Engineer: The target is pyridoxamine 5'-phosphate oxidase from Gammaproteobacteria, possibly a single domain of it: MPKRMSISERESFLSEVQVGIVGIDEKKRSPRIVPLWYSFDPNIGITIIVKESSKKLKLLKLAMRFSICVQKATLPYKHVSVQGPIVDIRPCDDLIDLSKMVYRYMGDVAGTEYLNERSPEKSVVLVMKPEKWITADYT

The starting binder is a nanobody, numbered sequentially rather than by an antibody scheme: EVKLVESGGGLVQPGGSLRLSCAASGSIFSFASMGWYRQTPGKQRDLVADILSQGRLIYGDSVKGRFTISRDNTKNTVYLQMNSLKPEDTAVYYCYGLDENLETYWGQGTQVTVSS

Predicted starting complex, target first:
Amino acid sequence: MPKRMSISERESFLSEVQVGIVGIDEKKRSPRIVPLWYSFDPNIGITIIVKESSKKLKLLKLAMRFSICVQKATLPYKHVSVQGPIVDIRPCDDLIDLSKMVYRYMGDVAGTEYLNERSPEKSVVLVMKPEKWITADYT
Amino acid sequence: EVKLVESGGGLVQPGGSLRLSCAASGSIFSFASMGWYRQTPGKQRDLVADILSQGRLIYGDSVKGRFTISRDNTKNTVYLQMNSLKPEDTAVYYCYGLDENLETYWGQGTQVTVSS
Repeated sequence: MPKRMSISERESFLSEVQVGIVGIDEKKRSPRIVPLWYSFDPNIGITIIVKESSKKLKLLKLAMRFSICVQKATLPYKHVSVQGPIVDIRPCDDLIDLSKMVYRYMGDVAGTEYLNERSPEKSVVLVMKPEKWITADYT
Repeated sequence: EVKLVESGGGLVQPGGSLRLSCAASGSIFSFASMGWYRQTPGKQRDLVADILSQGRLIYGDSVKGRFTISRDNTKNTVYLQMNSLKPEDTAVYYCYGLDENLETYWGQGTQVTVSS
């Protein structure tokens, strides 16, 4: 039987650099499932960034909530699934919002190269307030 | 057939105000969001303001605090009150709508010019 994580354990796990699998409700169809970069701050929530022109954003505006699952892909396995309402939607600032996300996943050198080489493209920041948690630790 | 019709654009002095309106006609379905984008020559459309059916508001950074979006829930009509206008607000303003079937709708645009 896996153990459930404490509040500090699940927050620590979400703070690790791992890809989130985001579930977005799609009316009359199975949820859209998409891998995304995310960030987590216990005082803010879970932040994702999507392109302004994307179908993901249209679905998120319609649903106004999403789920995210983060897992450890090597033994011993762990996962955290969390869902909740979207509490903030705003234009992405490349220097503030996007750069923090890029540096989180790519580090300073590769992240700087990525930011310098990318085509400018408008994005949107969405913040979800965690409401319901499902956790497992197979340690 | 759904049409979005903008009105209220024009010429105004810096520091002035304008009120844009956009009415949806043709269909009885509602929009999940309605809003405004603007475009200057040679640039892509920028978000100005968006209002979701749940009442949440989204503003572009350059207009926050100066512009106010509102929606008449009974008429599928959205309004943009633009105060403290600056020359950099000069653009074509497009009404935008997203319906519950993920279809997007655009108006033909209305010119706003802020000039001495």

Where does it sit?

Analyst: Against the target's helical K55, K58, L59, K61 and L62, the neighbouring loop residue M64, and strand residues V87 and I89. Every structure and binding effect here is inferred by computation, not observed. Each step alters the binder and is compared with the reference, the best design so far.

Engineer: Take S to R at position 53 and I to Y at position 58, both in CDR2. S53 has no steady contact, and I58 rests on target I89. Do these replacements undermine predicted binding?

Analyst: No, they build on it, and this becomes the reference. Y58 spreads across target K61, I89, R90 and P91 and hydrogen bonds to K61. That broader contact may outweigh R53 approaching the like-charged target K27, and binder E100 losing its salt bridge to that lysine.

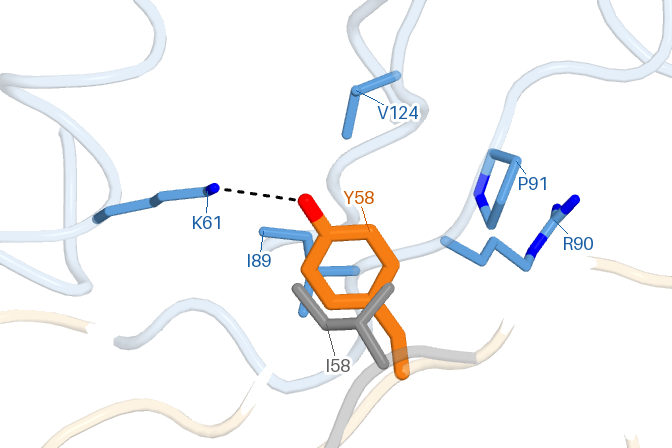
I to Y at position 58 near target K61, I89, R90 and P91, with the old side chain gray, the new orange and target residues blue. Dashes in these pictures mark polar contacts in a single prediction; some don't hold up in repeat predictions, and the text doesn't count them.

Engineer: Try L to I at position 52 and R to Y at position 56. L52 touches target K61 and M64; R56 touches M64 and V87, hydrogen bonding to V87's backbone. Is predicted binding better or worse?

Analyst: Neither, so the reference stays. I52 keeps the same partners, while Y56 contacts target M64, D88 and I89, hydrogen bonding to D88 and I89's backbone. Binder Y58 and T104 lose hydrogen bonds, so gains and losses may cancel.

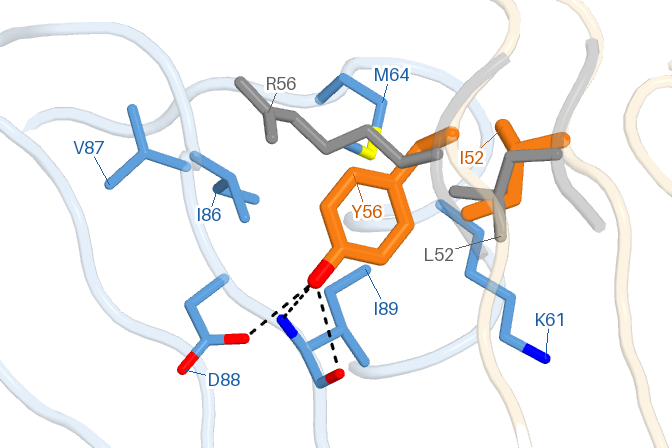
Replacements at positions 52 and 56 near target K61, M64, D88 and I89.

Engineer: Suppose CDR3 has L to E at position 98 and L to Y at position 102. L98 lies against target K58 and K61, L102 against K55, K58 and L59. Would we expect a poorer binder?

Analyst: Yes, a poorer one, in a different pose. E98 pairs with target R4 and R10, and Y102 lies by R4 and K132 through T135. The leucines probably suit the original site by covering the lysines' hydrocarbon stems.

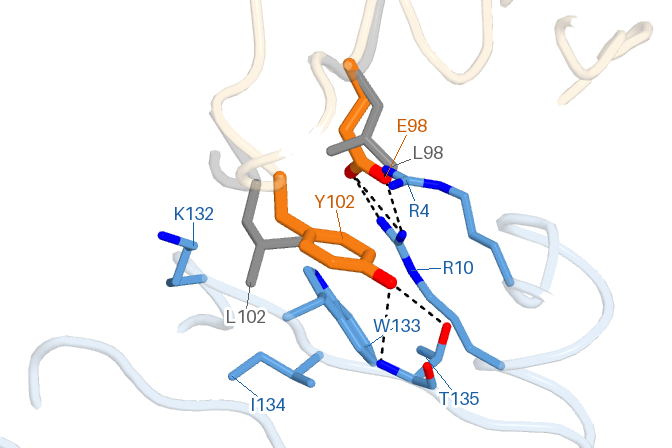
Replacements at positions 98 and 102 near target R4, R10 and W133, with the old binder overlaid.

Engineer: Consider L to I at position 52, beside target K61 and M64, with L to Q at position 98, beside K58 and K61. Does that undermine the modelled binding?

Analyst: Yes, severely, and no reliable pose emerges. I52 is tolerated alongside Y56, so suspicion falls on the polar glutamine, though it isn't tested alone.

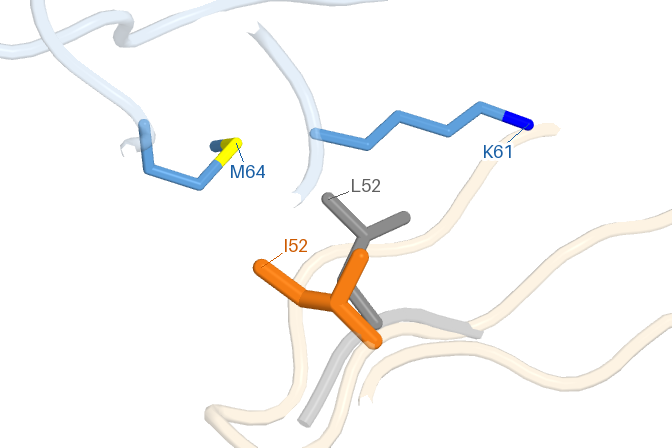
L to I at position 52, overlaid on the reference pose near target K61 and M64.

Engineer: Take D to Y at position 50 and T to V at position 104. D50 forms a salt bridge with target K61, and T104 hydrogen bonds to K58. Tell me whether predicted binding is better or worse.

Analyst: Far worse, with no dependable placement. Both lysines lose a polar partner, a plausible cause, but the two effects can't be separated.

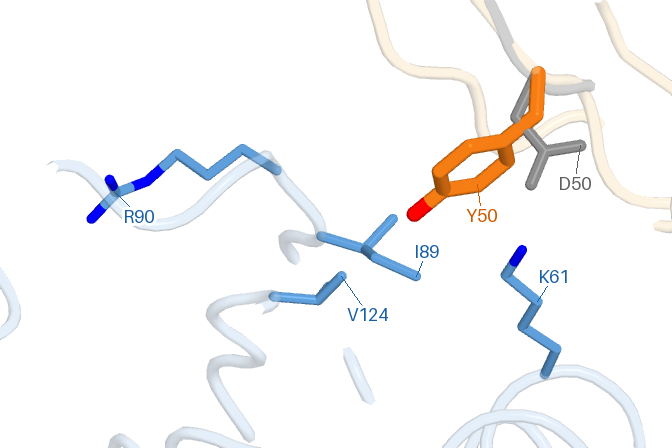
D to Y at position 50, overlaid on the reference pose near target K61 and I89.

Engineer: Suppose we have L to M at position 52 and R to I at position 56. L52 meets target K61 and M64; R56 meets M64 and V87, including that backbone hydrogen bond. Is the predicted binder poorer?

Analyst: No, far better, and it becomes the reference. M52 contacts target K61 and I89, while I56 nestles against M64, V87 and I89. Flexible methionine and branched isoleucine probably fit this hydrophobic patch well together, although binder T104 loses its hydrogen bond.

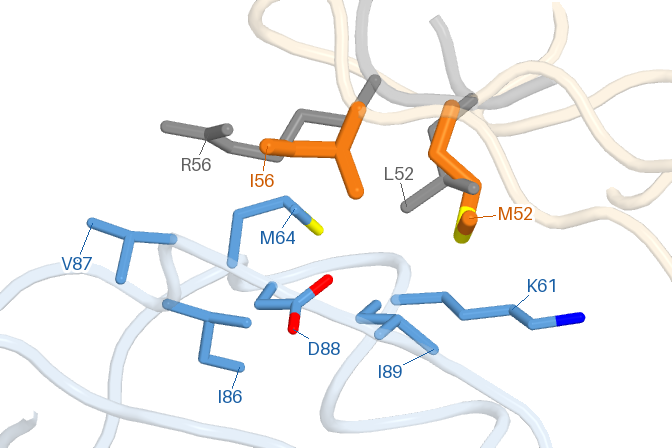
Replacements at positions 52 and 56 near target K61, M64, V87 and I89.

Engineer: Now D to V at position 50, which pairs with target K61, and I to L at position 56, on that patch. Do they undermine the expected binding?

Analyst: Yes, badly; the complex has no trustworthy pose. This is another large drop without D50, which points toward its salt bridge, although leucine's different shape could contribute.

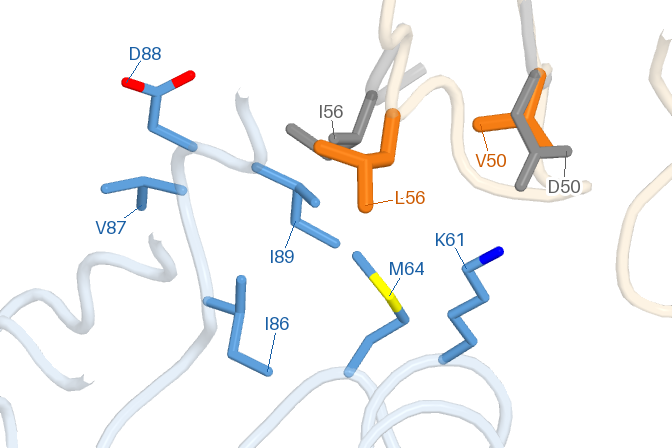
Replacements at positions 50 and 56, overlaid on the reference pose near target K61, M64 and I89.

Engineer: Try R to I at position 53 and Y to F at position 59. R53 now hydrogen bonds to target L62's backbone, and Y59 grazes P91. Is computed binding better or worse?

Analyst: About equal, so neither is kept. I53 has no lasting contact, and F59 still grazes P91. Both the arginine's hydrogen bond and the tyrosine's hydroxyl seem dispensable.

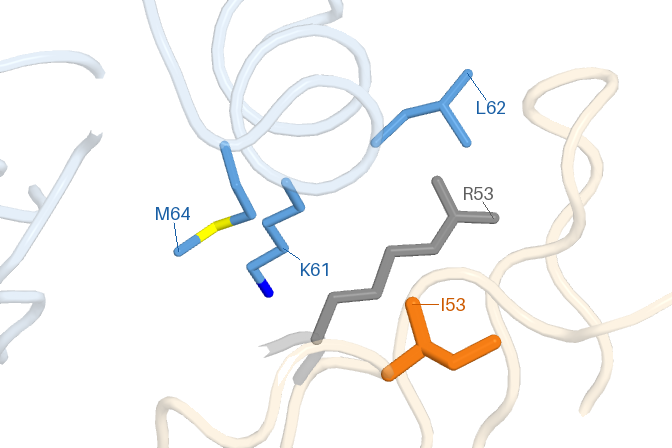
R to I at position 53 near target K61, L62 and M64.

Engineer: Suppose Q to L at position 54 accompanies L to E at position 98. Q54 rests on target M64, L98 on K58 and K61. Would predicted binding be poorer?

Analyst: Yes, much poorer, with no convincing pose. Glutamate beside lysines sounds attractive, but may not substitute for leucine's nonpolar surface. The replacement at 54 could also be responsible.

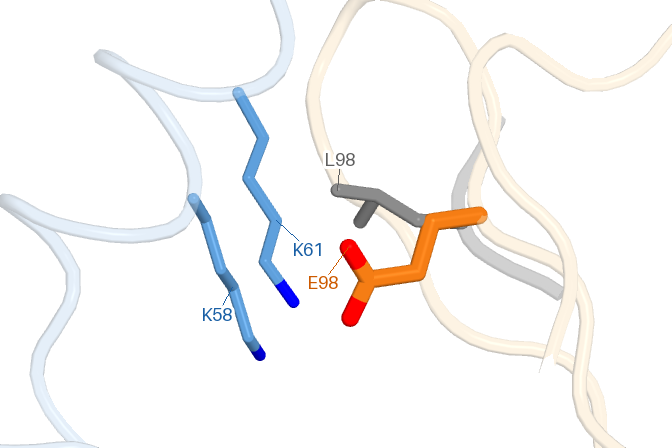
L to E at position 98, overlaid on the reference pose near target K58 and K61.

Engineer: Consider S to Y at position 33, in CDR1, and Q to K at position 54. S33 only brushes target K61, while Q54 contacts M64. Does this undermine predicted binding?

Analyst: Yes, greatly, and the pose becomes uncertain. Tyrosine may crowd the interface, or the added positive charge may be repelled by this lysine-rich surface.

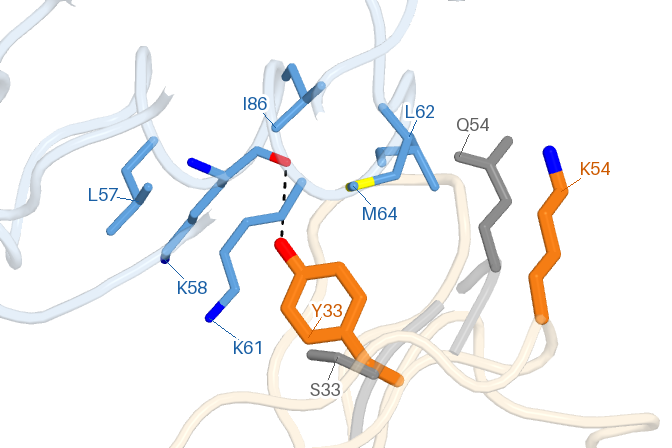
Replacements at positions 33 and 54 near target K58, K61, L62 and M64.

Engineer: Take I to V at position 56 and T to N at position 104. I56 covers target M64, V87 and I89; T104 now just skims K58. Is expected binding better or worse?

Analyst: Neither, and the reference stands. V56 loses V87 but retains M64 and I89, and N104 still skims K58. A slightly smaller branched hydrophobe apparently suffices.

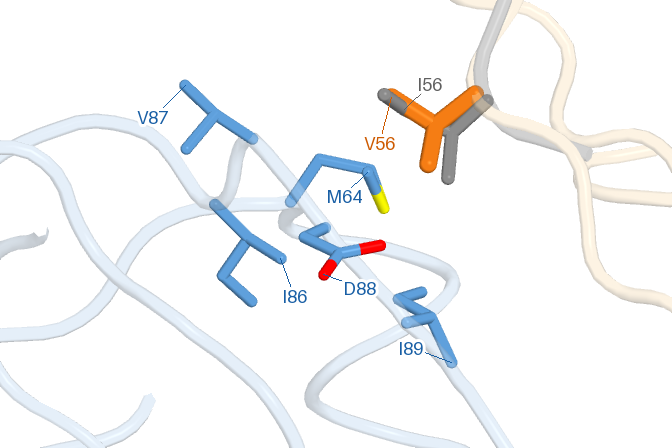
I to V at position 56 near target M64, V87 and I89.

Engineer: Suppose we have I to H at position 56, on the same patch, and L to T at position 57, which lightly touches target I89. Is the modelled binder poorer?

Analyst: Yes, poorer. H56 contacts target M64, D88 and I89 and hydrogen bonds to I89's backbone, but T57 has no stable contact and binder M52 loses I89. The new bond probably doesn't repay the lost hydrophobic packing.

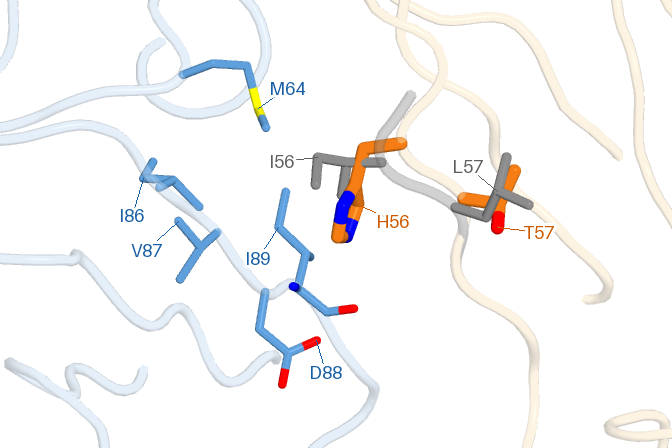
Replacements at positions 56 and 57 near target M64, D88 and I89.

Engineer: Try R to H at position 53 and Q to W at position 54. R53 bonds to target L62's backbone, and Q54 lies against M64. Does the pair undermine computed binding?

Analyst: Yes, by a wide margin. H53 makes no steady contact, and W54 still meets M64. The contacts don't explain so large a drop, since I53 gives up the same bond without apparent cost.

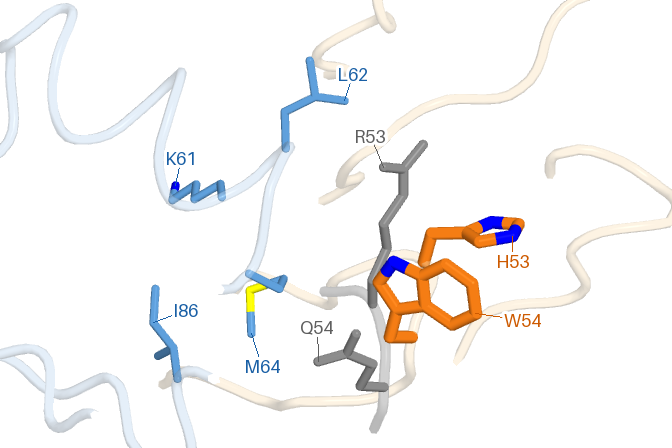
Replacements at positions 53 and 54 near target L62 and M64.

Engineer: Take D to S at position 99 and T to D at position 104. These CDR3 residues only graze target L62 and K58, respectively. Tell me whether predicted binding is better or worse.

Analyst: Better, and both enter the reference. S99 has no persistent contact, while D104 forms a salt bridge with target K58. That charge pairing is the likely gain, though S99 may contribute indirectly.

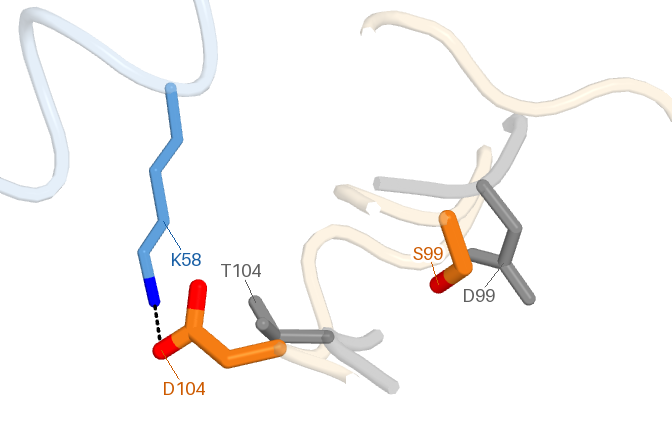
Replacements at positions 99 and 104 near target K58.

Engineer: Suppose Q to S at position 54 joins Y to I at position 58. Q54 contacts target M64 and now hydrogen bonds to L62's backbone. Y58 bonds to K61 and covers it, along with I89, R90 and P91. Would we expect poorer binding?

Analyst: Yes, poorer. S54 scarcely reaches M64, and I58 keeps I89, R90 and P91 but loses K61. Both hydrogen bonds to the target's helix disappear, which probably loosens the fit.

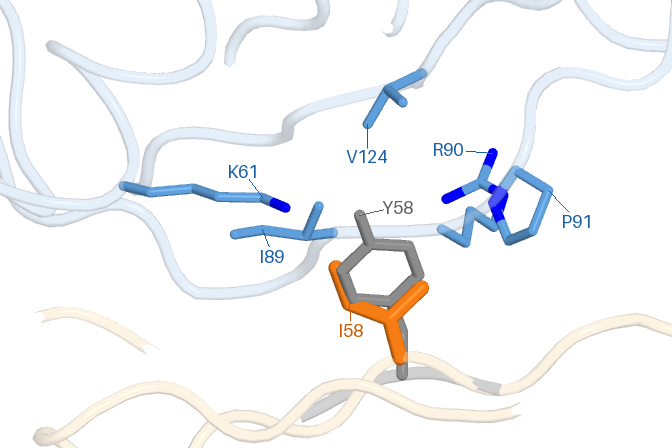
Y to I at position 58 near target K61, I89, R90 and P91.

Engineer: Consider L to Q at position 98 and L to E at position 102. L98 contacts target K58 and K61. L102 covers K55, K58, L59 and L62, with its backbone hydrogen bonded to K58. Do they undermine predicted binding?

Analyst: Yes, heavily, leaving no credible pose. Polar side chains here probably strip away the helix's nonpolar cover.

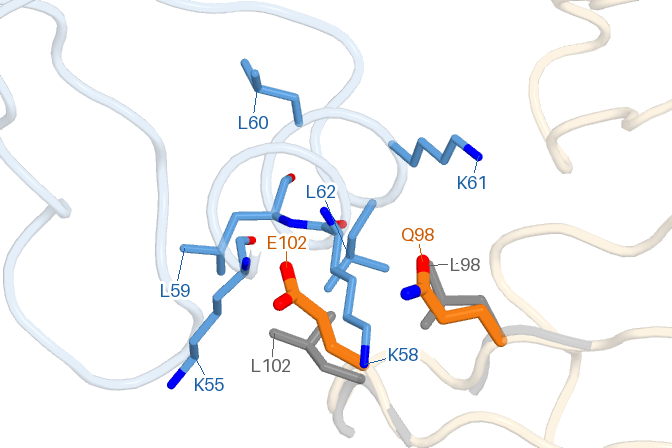
Replacements at positions 98 and 102, overlaid on the reference pose near target K55, K58, L59 and L62.

Engineer: Take I to A at position 56 and D to S at position 104. I56 sits on target M64, V87 and I89, and D104 pairs with K58. Is modelled binding better or worse?

Analyst: Worse. A56 hardly reaches M64, and S104 only brushes K58. Losing the packing and losing the salt bridge may both cost something.

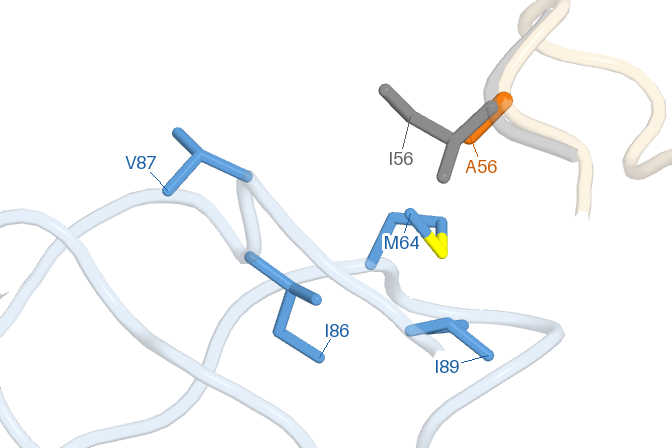
I to A at position 56 near target M64, V87 and I89.

Engineer: Which design comes out best overall?

Analyst: The reference carrying M52, R53, I56, Y58, S99 and D104. It has a confidently modelled interface and is predicted to bind far better than the start: EVKLVESGGGLVQPGGSLRLSCAASGSIFSFASMGWYRQTPGKQRDLVADIMRQGILYYGDSVKGRFTISRDNTKNTVYLQMNSLKPEDTAVYYCYGLSENLEDYWGQGTQVTVSS

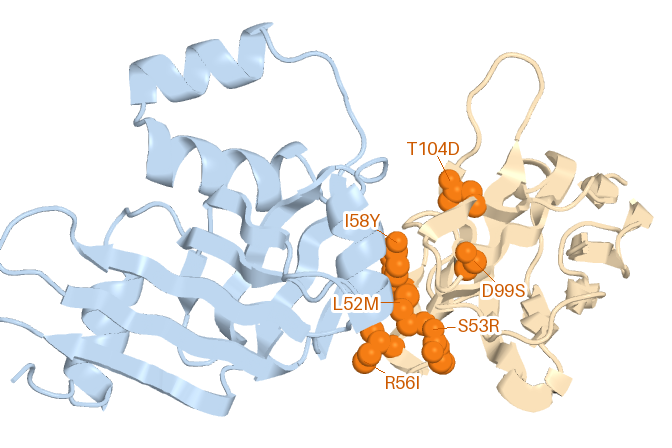
The final complex, target pale blue and binder pale orange, with side chains that differ from the start as orange spheres.

Engineer: What does this target want from a binder?

Analyst: The predictions favor hydrophobic packing flanked by acidic partners for lysines. Binder M52 and a branched hydrophobe at 56, isoleucine or valine, cover the patch around target M64 and I89. Y58 spans from K61 to P91, and Q54 bonds to L62's backbone. L98 and L102 cover the helix. Binder D50, D104 and D46 pair with target K61, K58 and K122, respectively, though D46 is never varied.

The predictions disfavor polar residues at 98, removing D50, replacing L102 or Q54, and histidine or alanine at 56. Every step pairs two replacements, so these preferences for individual positions remain inferences.